The site on dihydrodipicolinate reductase from Roseibium sp. poses a problem of mixed chemistry. Its strands present tyrosines and tryptophans among small hydroxyl-bearing side chains, and its loops combine nonpolar groups with amides. A binder has to cover the nonpolar surface while finding partners for the polar atoms it buries.

The target sequence is MTRLAALLIPTLIAGSALAAETRLSGGEITALLPEITAKTYDTFQTFSEDGSTDYRASGRPSTGRWRVEDNRYCSTWNTGGTPIWTCYEVLRDGDTLIWVDPNGERTVNTIERK

The starting design, a 78-residue minibinder, is MPVVELLELEKVEGKQYRGNVIYEGKKKLAQIVLSDDPEEDPVKNALLPLPNGYINLDFLDEEDREDFAQQVLEKINQ

Computed backbone of the complex, before any changes:
Amino acid sequence: MTRLAALLIPTLIAGSALAAETRLSGGEITALLPEITAKTYDTFQTFSEDGSTDYRASGRPSTGRWRVEDNRYCSTWNTGGTPIWTCYEVLRDGDTLIWVDPNGERTVNTIERK
Amino acid sequence: MPVVELLELEKVEGKQYRGNVIYEGKKKLAQIVLSDDPEEDPVKNALLPLPNGYINLDFLDEEDREDFAQQVLEKINQ
Repeated sequence: MTRLAALLIPTLIAGSALAAETRLSGGEITALLPEITAKTYDTFQTFSEDGSTDYRASGRPSTGRWRVEDNRYCSTWNTGGTPIWTCYEVLRDGDTLIWVDPNGERTVNTIERK
Repeated sequence: MPVVELLELEKVEGKQYRGNVIYEGKKKLAQIVLSDDPEEDPVKNALLPLPNGYINLDFLDEEDREDFAQQVLEKINQ
């Protein structure tokens, strides 16, 4: 035990027990998304119960579709071509919402109630 | 080092393929549609999907798009 005391000054940093990420079920995703705005530092996205979704980055809008499959959030975007859907695990930690893609890459958002 | 490096490619359906790429030092999914017309650019469309949109690889200049198309053809022929 080389330096037990070294981390005592940040003993309250052990708040890692408060930073638990929870994977949302499909039902939880369906109930949550229409009620929130998901934001990053320069983007925000809203979700409609009818399966439409709107994304804005620096004021530039994009429109797409969303749905839930196998407890995952899936989306596709209007690009003028054949729709291709990608599905993400959804993790939540308080006001933090995290999309996890099939490679494990995370996209972190802050959520706000509409 | 190419702007977009294709790691592998697998057929999804018809002319639609998917594979992992390295873009900006990160491993990303790519969705690729090939042209049906042999006189056209072999890659008709290429997207890096995001949960909140996509990155369309048509922003690349012509040289980088041609490099990516060549990488795709090489993987198909392996």

Every structure here is a prediction, and every effect on binding is judged from how a model rates the interface, with nothing measured. Each candidate is made from, and compared with, the best design so far, called the template. All swaps are in the binder.

The first candidate has asparagine in place of Lys28 and histidine in place of Asn52, and it ranks worse. The model cannot place it reliably on the target. In the template, Lys28 only grazes the target's Asn103, whereas Asn52, in a binder loop, rests against the target's Tyr55. A ring may fit that loop poorly, but the two swaps cannot be separated.

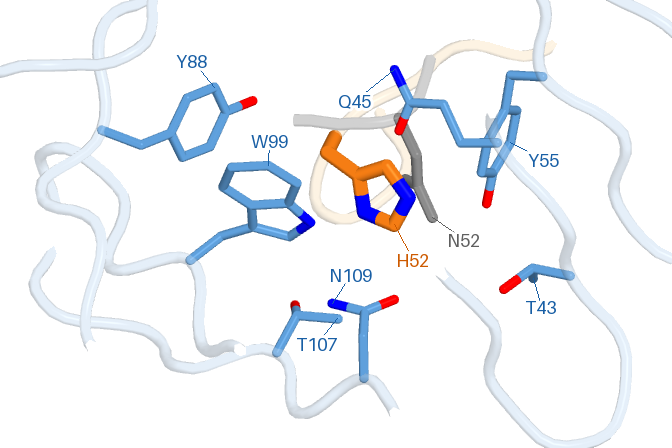
Histidine in place of Asn52 near the target's Gln45, Tyr55 and Trp99, with the old side chain gray, the new one orange and target residues blue. Each close-up shows one of several predicted models, with close polar atoms joined by dashes; the description keeps to bonds found in a majority of the models.

With aspartate in place of Asn20 and arginine in place of Lys28, the predicted effect is neutral. Asn20, on the binder's second strand, hydrogen-bonds to the target's Asn103, while the aspartate finds no lasting partner. Arginine brushes Asn103 much as lysine does. This hydrogen bond appears dispensable, at least alongside arginine, and the template stays.

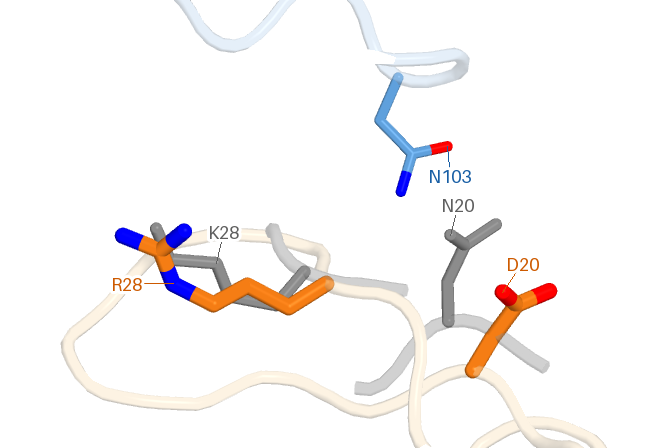
Aspartate in place of Asn20 and arginine in place of Lys28, with the target's Asn103.

Lysine in place of Pro51, together with arginine in place of Tyr54, makes the modelled interaction far weaker. No dependable pose remains. The loop proline lies against the target's Tyr88, Trp99 and Thr107, with its backbone hydrogen-bonded to Tyr73, and Tyr54 on the fifth strand covers the target's Trp77 and Thr79. Flexible, charged chains are plausibly poor substitutes for rings on this aromatic surface.

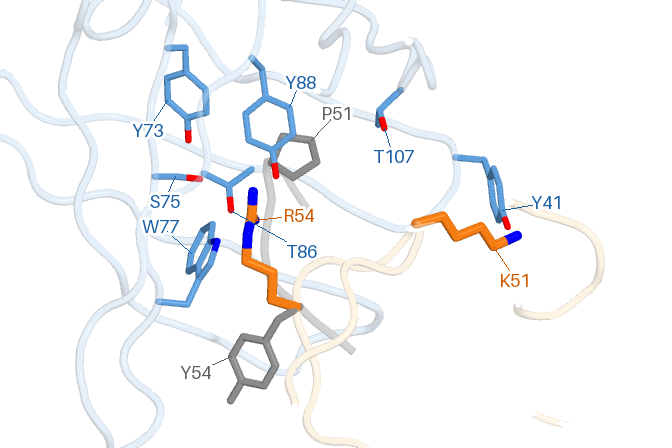
Lysine in place of Pro51 and arginine in place of Tyr54, laid onto the template's pose near the target's Tyr73, Trp77 and Tyr88.

Tyrosine in place of Leu47 leaves the ranking about the same. Both side chains sit against the target's Thr79 from the binder's fourth strand, and the binder's Gln16 trades contact with the target's Ile84 for Gly81. The ring seems tolerated without adding anything, and the swap is not adopted here.

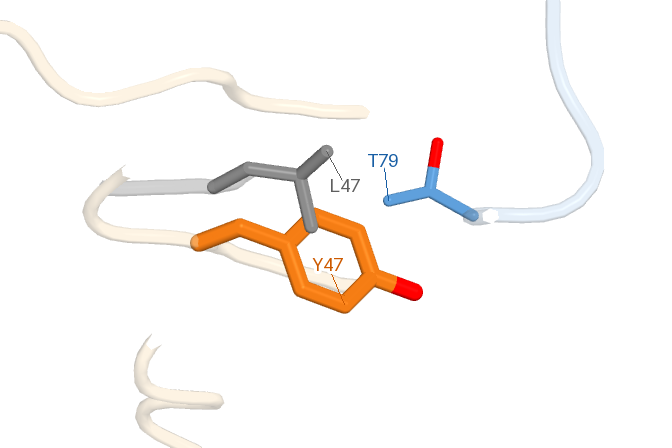
Tyrosine in place of Leu47, beside the target's Thr79.

A candidate with tyrosine in place of Gln16 and isoleucine in place of Asn52 is far inferior by the score. Its position on the target is uncertain. In the template, Gln16 reaches the target's Ile84 from the second strand, and Asn52 meets Tyr55. Asparagine readily adopts turn conformations that branched isoleucine resists, which could account for the loss, although either swap may contribute.

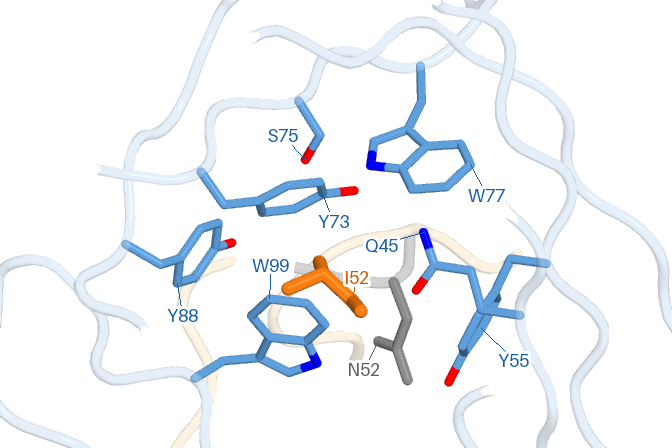
Isoleucine in place of Asn52, near the target's Gln45, Tyr55 and Trp77.

The next candidate combines glutamine in place of Lys11, valine in place of Glu13, tyrosine in place of Gln16 and tyrosine in place of Leu47, and the modelled interaction gets stronger. Position 11 stays out of contact, while Val13 gains a light touch on the target's Thr82. Tyr16 lies against the target's Gly81 and Thr82, where glutamine met Ile84, and Tyr47 adds a hydrogen bond to the backbone of the target's Thr79. A flat ring may suit the exposed backbone around a glycine, but no single swap can be credited. All four enter the template, and the tolerance of Tyr16 casts suspicion on Ile52 in the previous candidate.

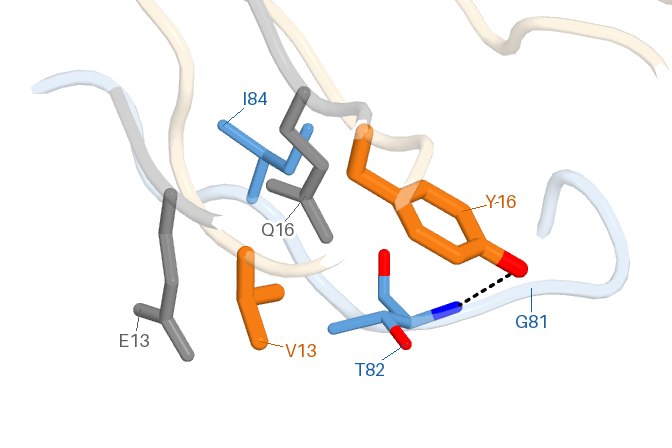
Tyrosine in place of Gln16 and valine in place of Glu13, with the target's Gly81, Thr82 and Ile84.

For alanine in place of Gly19, the predicted effect is negative. Neither residue makes steady contact with the target, so the contacts offer no explanation. The added methyl group might crowd the binder's own fold around the second strand.

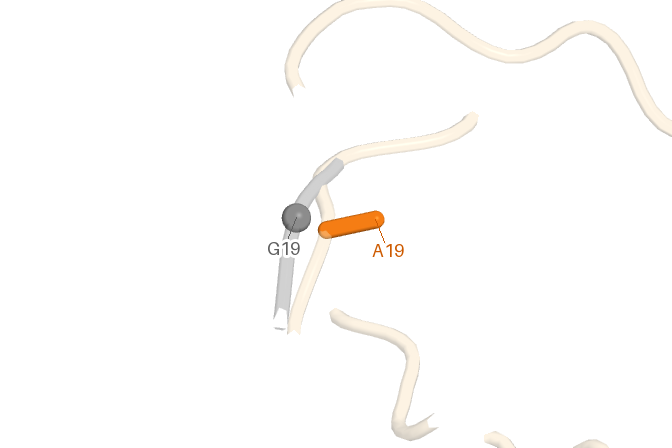
Alanine in place of Gly19, with no target residue close enough to draw.

Glutamate in place of Val13, glutamine in place of Tyr17, glutamine in place of Asn52 and tryptophan in place of Tyr54 together rank far worse. The model settles on no trustworthy complex. In the template, Val13 and Tyr17 only skim the target's Thr82 and Ile84, Asn52 lightly touches its Thr43, Gln45, Tyr55 and Trp77, and Tyr54 rests on its Trp77 and Thr79. Enlarging both residues near Trp77 may spoil the fit, though the cause is not isolated.

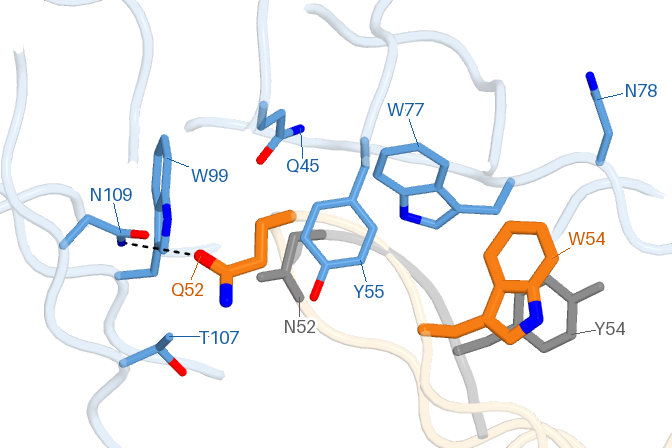
Glutamine in place of Asn52 and tryptophan in place of Tyr54, near the target's Gln45, Tyr55 and Trp77.

The predicted effect is strongly negative for methionine in place of Tyr16, arginine in place of Gln31, asparagine in place of Leu50 and alanine in place of Asn52. Again there is no reliable pose. The swaps remove the ring beside the target's Gly81 and Thr82, put a charge where Gln31 meets its Ile84, and alter Leu50, whose backbone hydrogen-bonds to its Trp77 and Tyr88. Histidine, isoleucine, glutamine and alanine at position 52 have now all accompanied a loss. That suggests a need for asparagine's particular geometry more than a size limit, although none is tested alone.

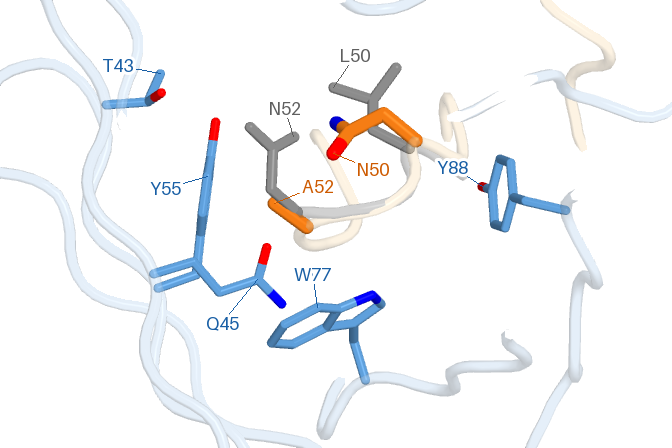
Alanine in place of Asn52 and asparagine in place of Leu50, near the target's Tyr55, Trp77 and Tyr88.

With leucine in place of Lys28 and valine in place of Gln31, both on the third strand, the candidate is superior by the score. Leu28 remains peripheral, grazing the target's Glu105 as well as Asn103. Val31 keeps glutamine's contact with the target's Ile84 but gives up the hydrogen bond to that residue's backbone. Valine favors strands and is a natural nonpolar partner for isoleucine, which may compensate, though the gain belongs to the pair. Both swaps are carried forward.

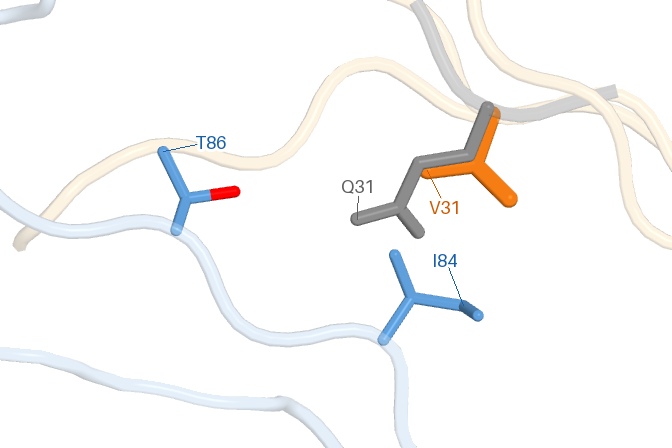
Valine in place of Gln31, with the target's Ile84 and Thr86.

Asparagine in place of Tyr47 makes the modelled interaction much weaker. Tyrosine sits firmly against the target's Thr79, which the short amide scarcely reaches. Since leucine and tyrosine ranked alike earlier, the position probably needs enough nonpolar surface to cover the threonine, whether aromatic or not.

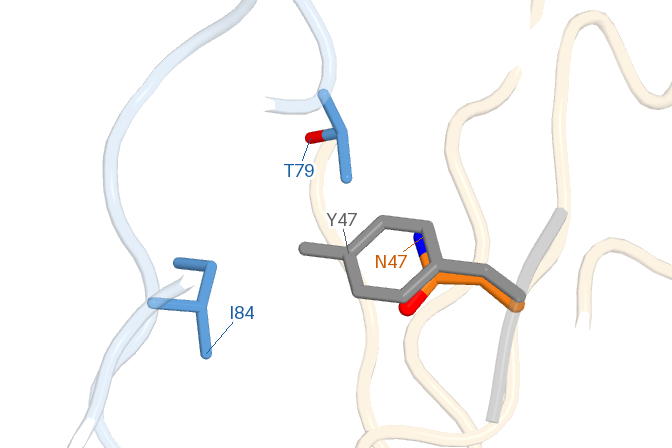
Asparagine in place of Tyr47, near the target's Thr79 and Ile84.

Phenylalanine in place of Leu48 ranks better. Neither side chain has a steady contact with the target, but the binder's Val12, on the first strand, now settles against the target's Ile84. The benefit is presumably indirect, perhaps through altered packing within the binder. Phe48 joins the template.

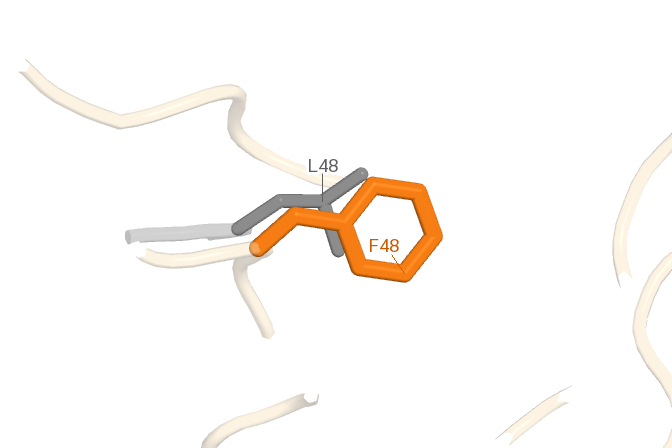
Phenylalanine in place of Leu48, with no target residue near enough to be shown.

Lysine in place of Arg18 is about level by the score. Arginine only brushes the target's Ile84 and Trp85, whereas lysine lies against Ile84 and hydrogen-bonds to the backbone of Trp85. Meanwhile the binder's Val12 loses its contact with Ile84. The gain and loss may cancel, and the template keeps arginine.

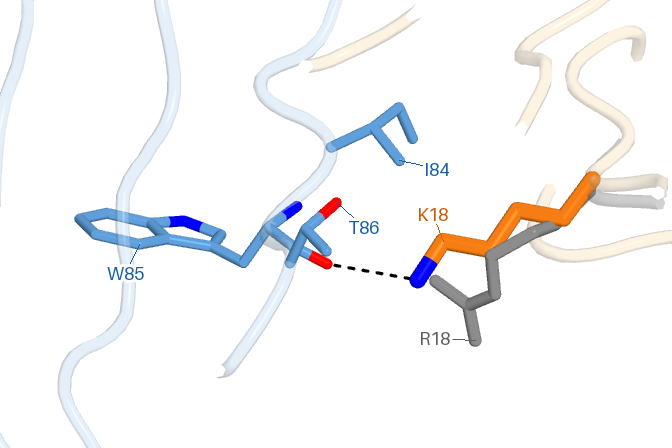
Lysine in place of Arg18, with the target's Ile84, Trp85 and Thr86.

Tryptophan in place of Tyr54, now on its own, has a large negative predicted effect. Both rings contact the target's Trp77 and Thr79, so the contacts do not explain the drop. The site may depend on tyrosine's shape or hydroxyl group. This swap could also have been enough to cause the loss in the earlier four-swap candidate that contained it.

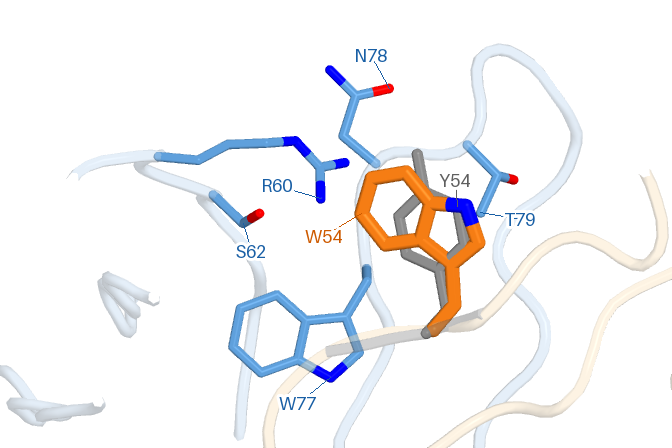
Tryptophan in place of Tyr54, near the target's Trp77, Asn78 and Thr79.

A candidate carrying alanine in place of Leu29 and aspartate in place of Tyr54 ranks far worse. It cannot be positioned with confidence. Leu29, on the third strand, normally leans on the target's Asp101 and Pro102, and Tyr54 on its Trp77 and Thr79. Shortening both probably strips nonpolar cover from two patches at once, while also placing a charge beside Trp77.

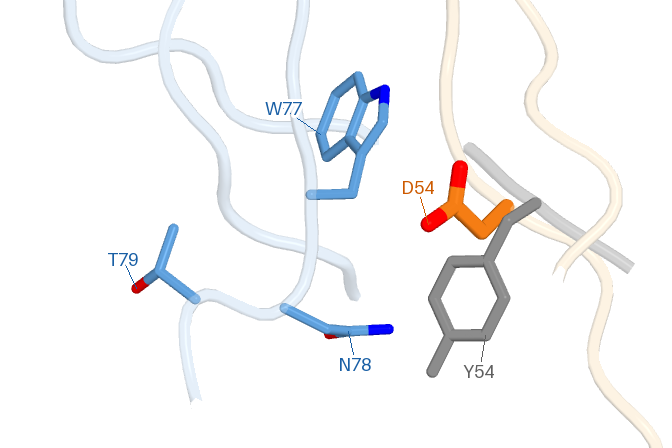
Aspartate in place of Tyr54, beside the target's Trp77, Asn78 and Thr79.

The modelled interaction also gets far weaker with tyrosine in place of Leu29 and aspartate in place of Pro51. No credible pose emerges. Besides changing the side chain against the target's Asp101 and Pro102, this removes the proline that nestles among its Tyr88, Trp99 and Thr107 and makes backbone hydrogen bonds to its Gln45 and Tyr73. Candidates with either charge at position 51 thus fare badly, consistent with a preference for a compact nonpolar ring, though each carries a second swap.

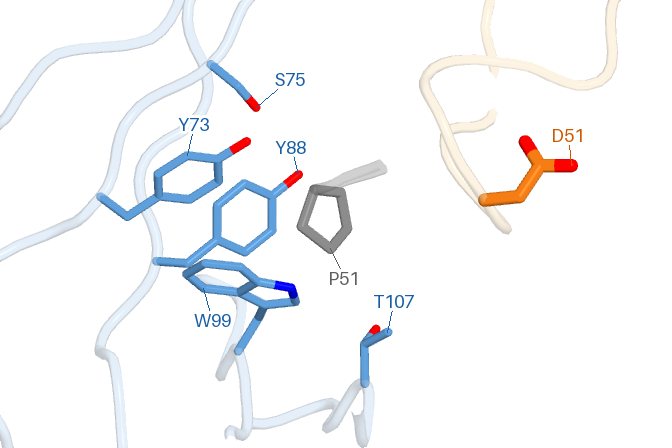
Aspartate in place of Pro51, laid onto the template's pose near the target's Tyr88, Trp99 and Thr107.

Arginine in place of Tyr16 with tryptophan in place of Tyr47 proves far inferior by the score. Arginine preserves tyrosine's contacts with the target's Gly81, Thr82 and Ile84, including a hydrogen bond to the Thr82 backbone. Tryptophan still meets the target's Thr79, and the binder's Pro51 even gains a backbone hydrogen bond to the target's Ser75. The contacts leave this loss unexplained, and it cannot be assigned to either swap.

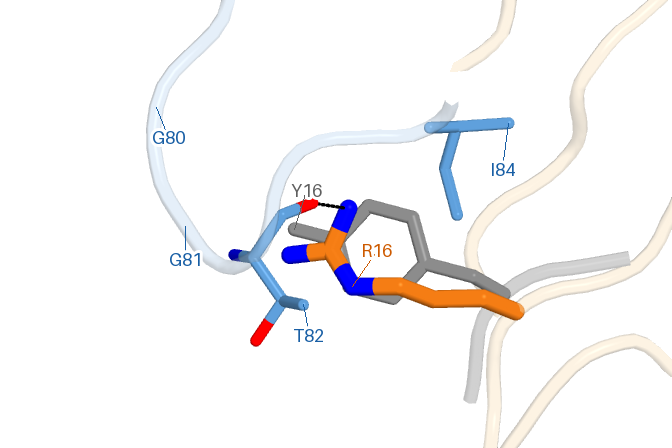
Arginine in place of Tyr16, with the target's Gly81, Thr82 and Ile84.

The best design overall is the template that gained Phe48, which also carries Gln11, Val13, Tyr16, Leu28, Val31 and Tyr47. It ranks far better than the start, and its interface is predicted with confidence.

Its sequence is MPVVELLELEQVVGKYYRGNVIYEGKKLLAVIVLSDDPEEDPVKNAYFPLPNGYINLDFLDEEDREDFAQQVLEKINQ

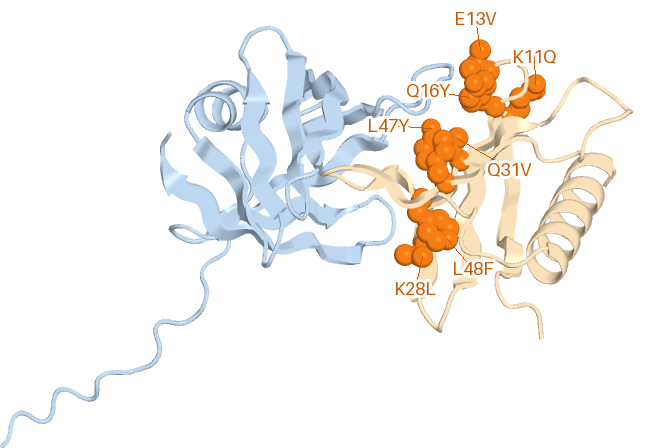
The whole final complex, with the target pale blue, the binder pale orange and the side chains that differ from the start as orange spheres.

The predictions favor a binder that keeps the segment from Leu50 to Tyr54 intact. Leu50 and Gly53 offer backbone hydrogen bonds to the target's Trp77, Pro51 sets a nonpolar ring against its Tyr88, Trp99 and Thr107, Asn52 meets its Tyr55, and Tyr54 covers its Trp77 and Thr79. Around this core they favor leucine or tyrosine at position 47 for the target's Thr79, tyrosine at 16 for its Gly81 and Thr82, valines at 12 and 31 for its Ile84, and leucine at 29 for its Pro102. Away from direct contact, glycine at 19 and phenylalanine at 48 are preferred, while the hydrogen bond from the binder's Asn20 appears optional.

The clearest swaps to avoid, each predicted to be harmful on its own, are tryptophan at 54, asparagine at 47 and alanine at 19. Charges at 51 or 54, replacements of Asn52 or Leu29, and arginine at 16 paired with tryptophan at 47 are also disfavored, though on the evidence of combined swaps only.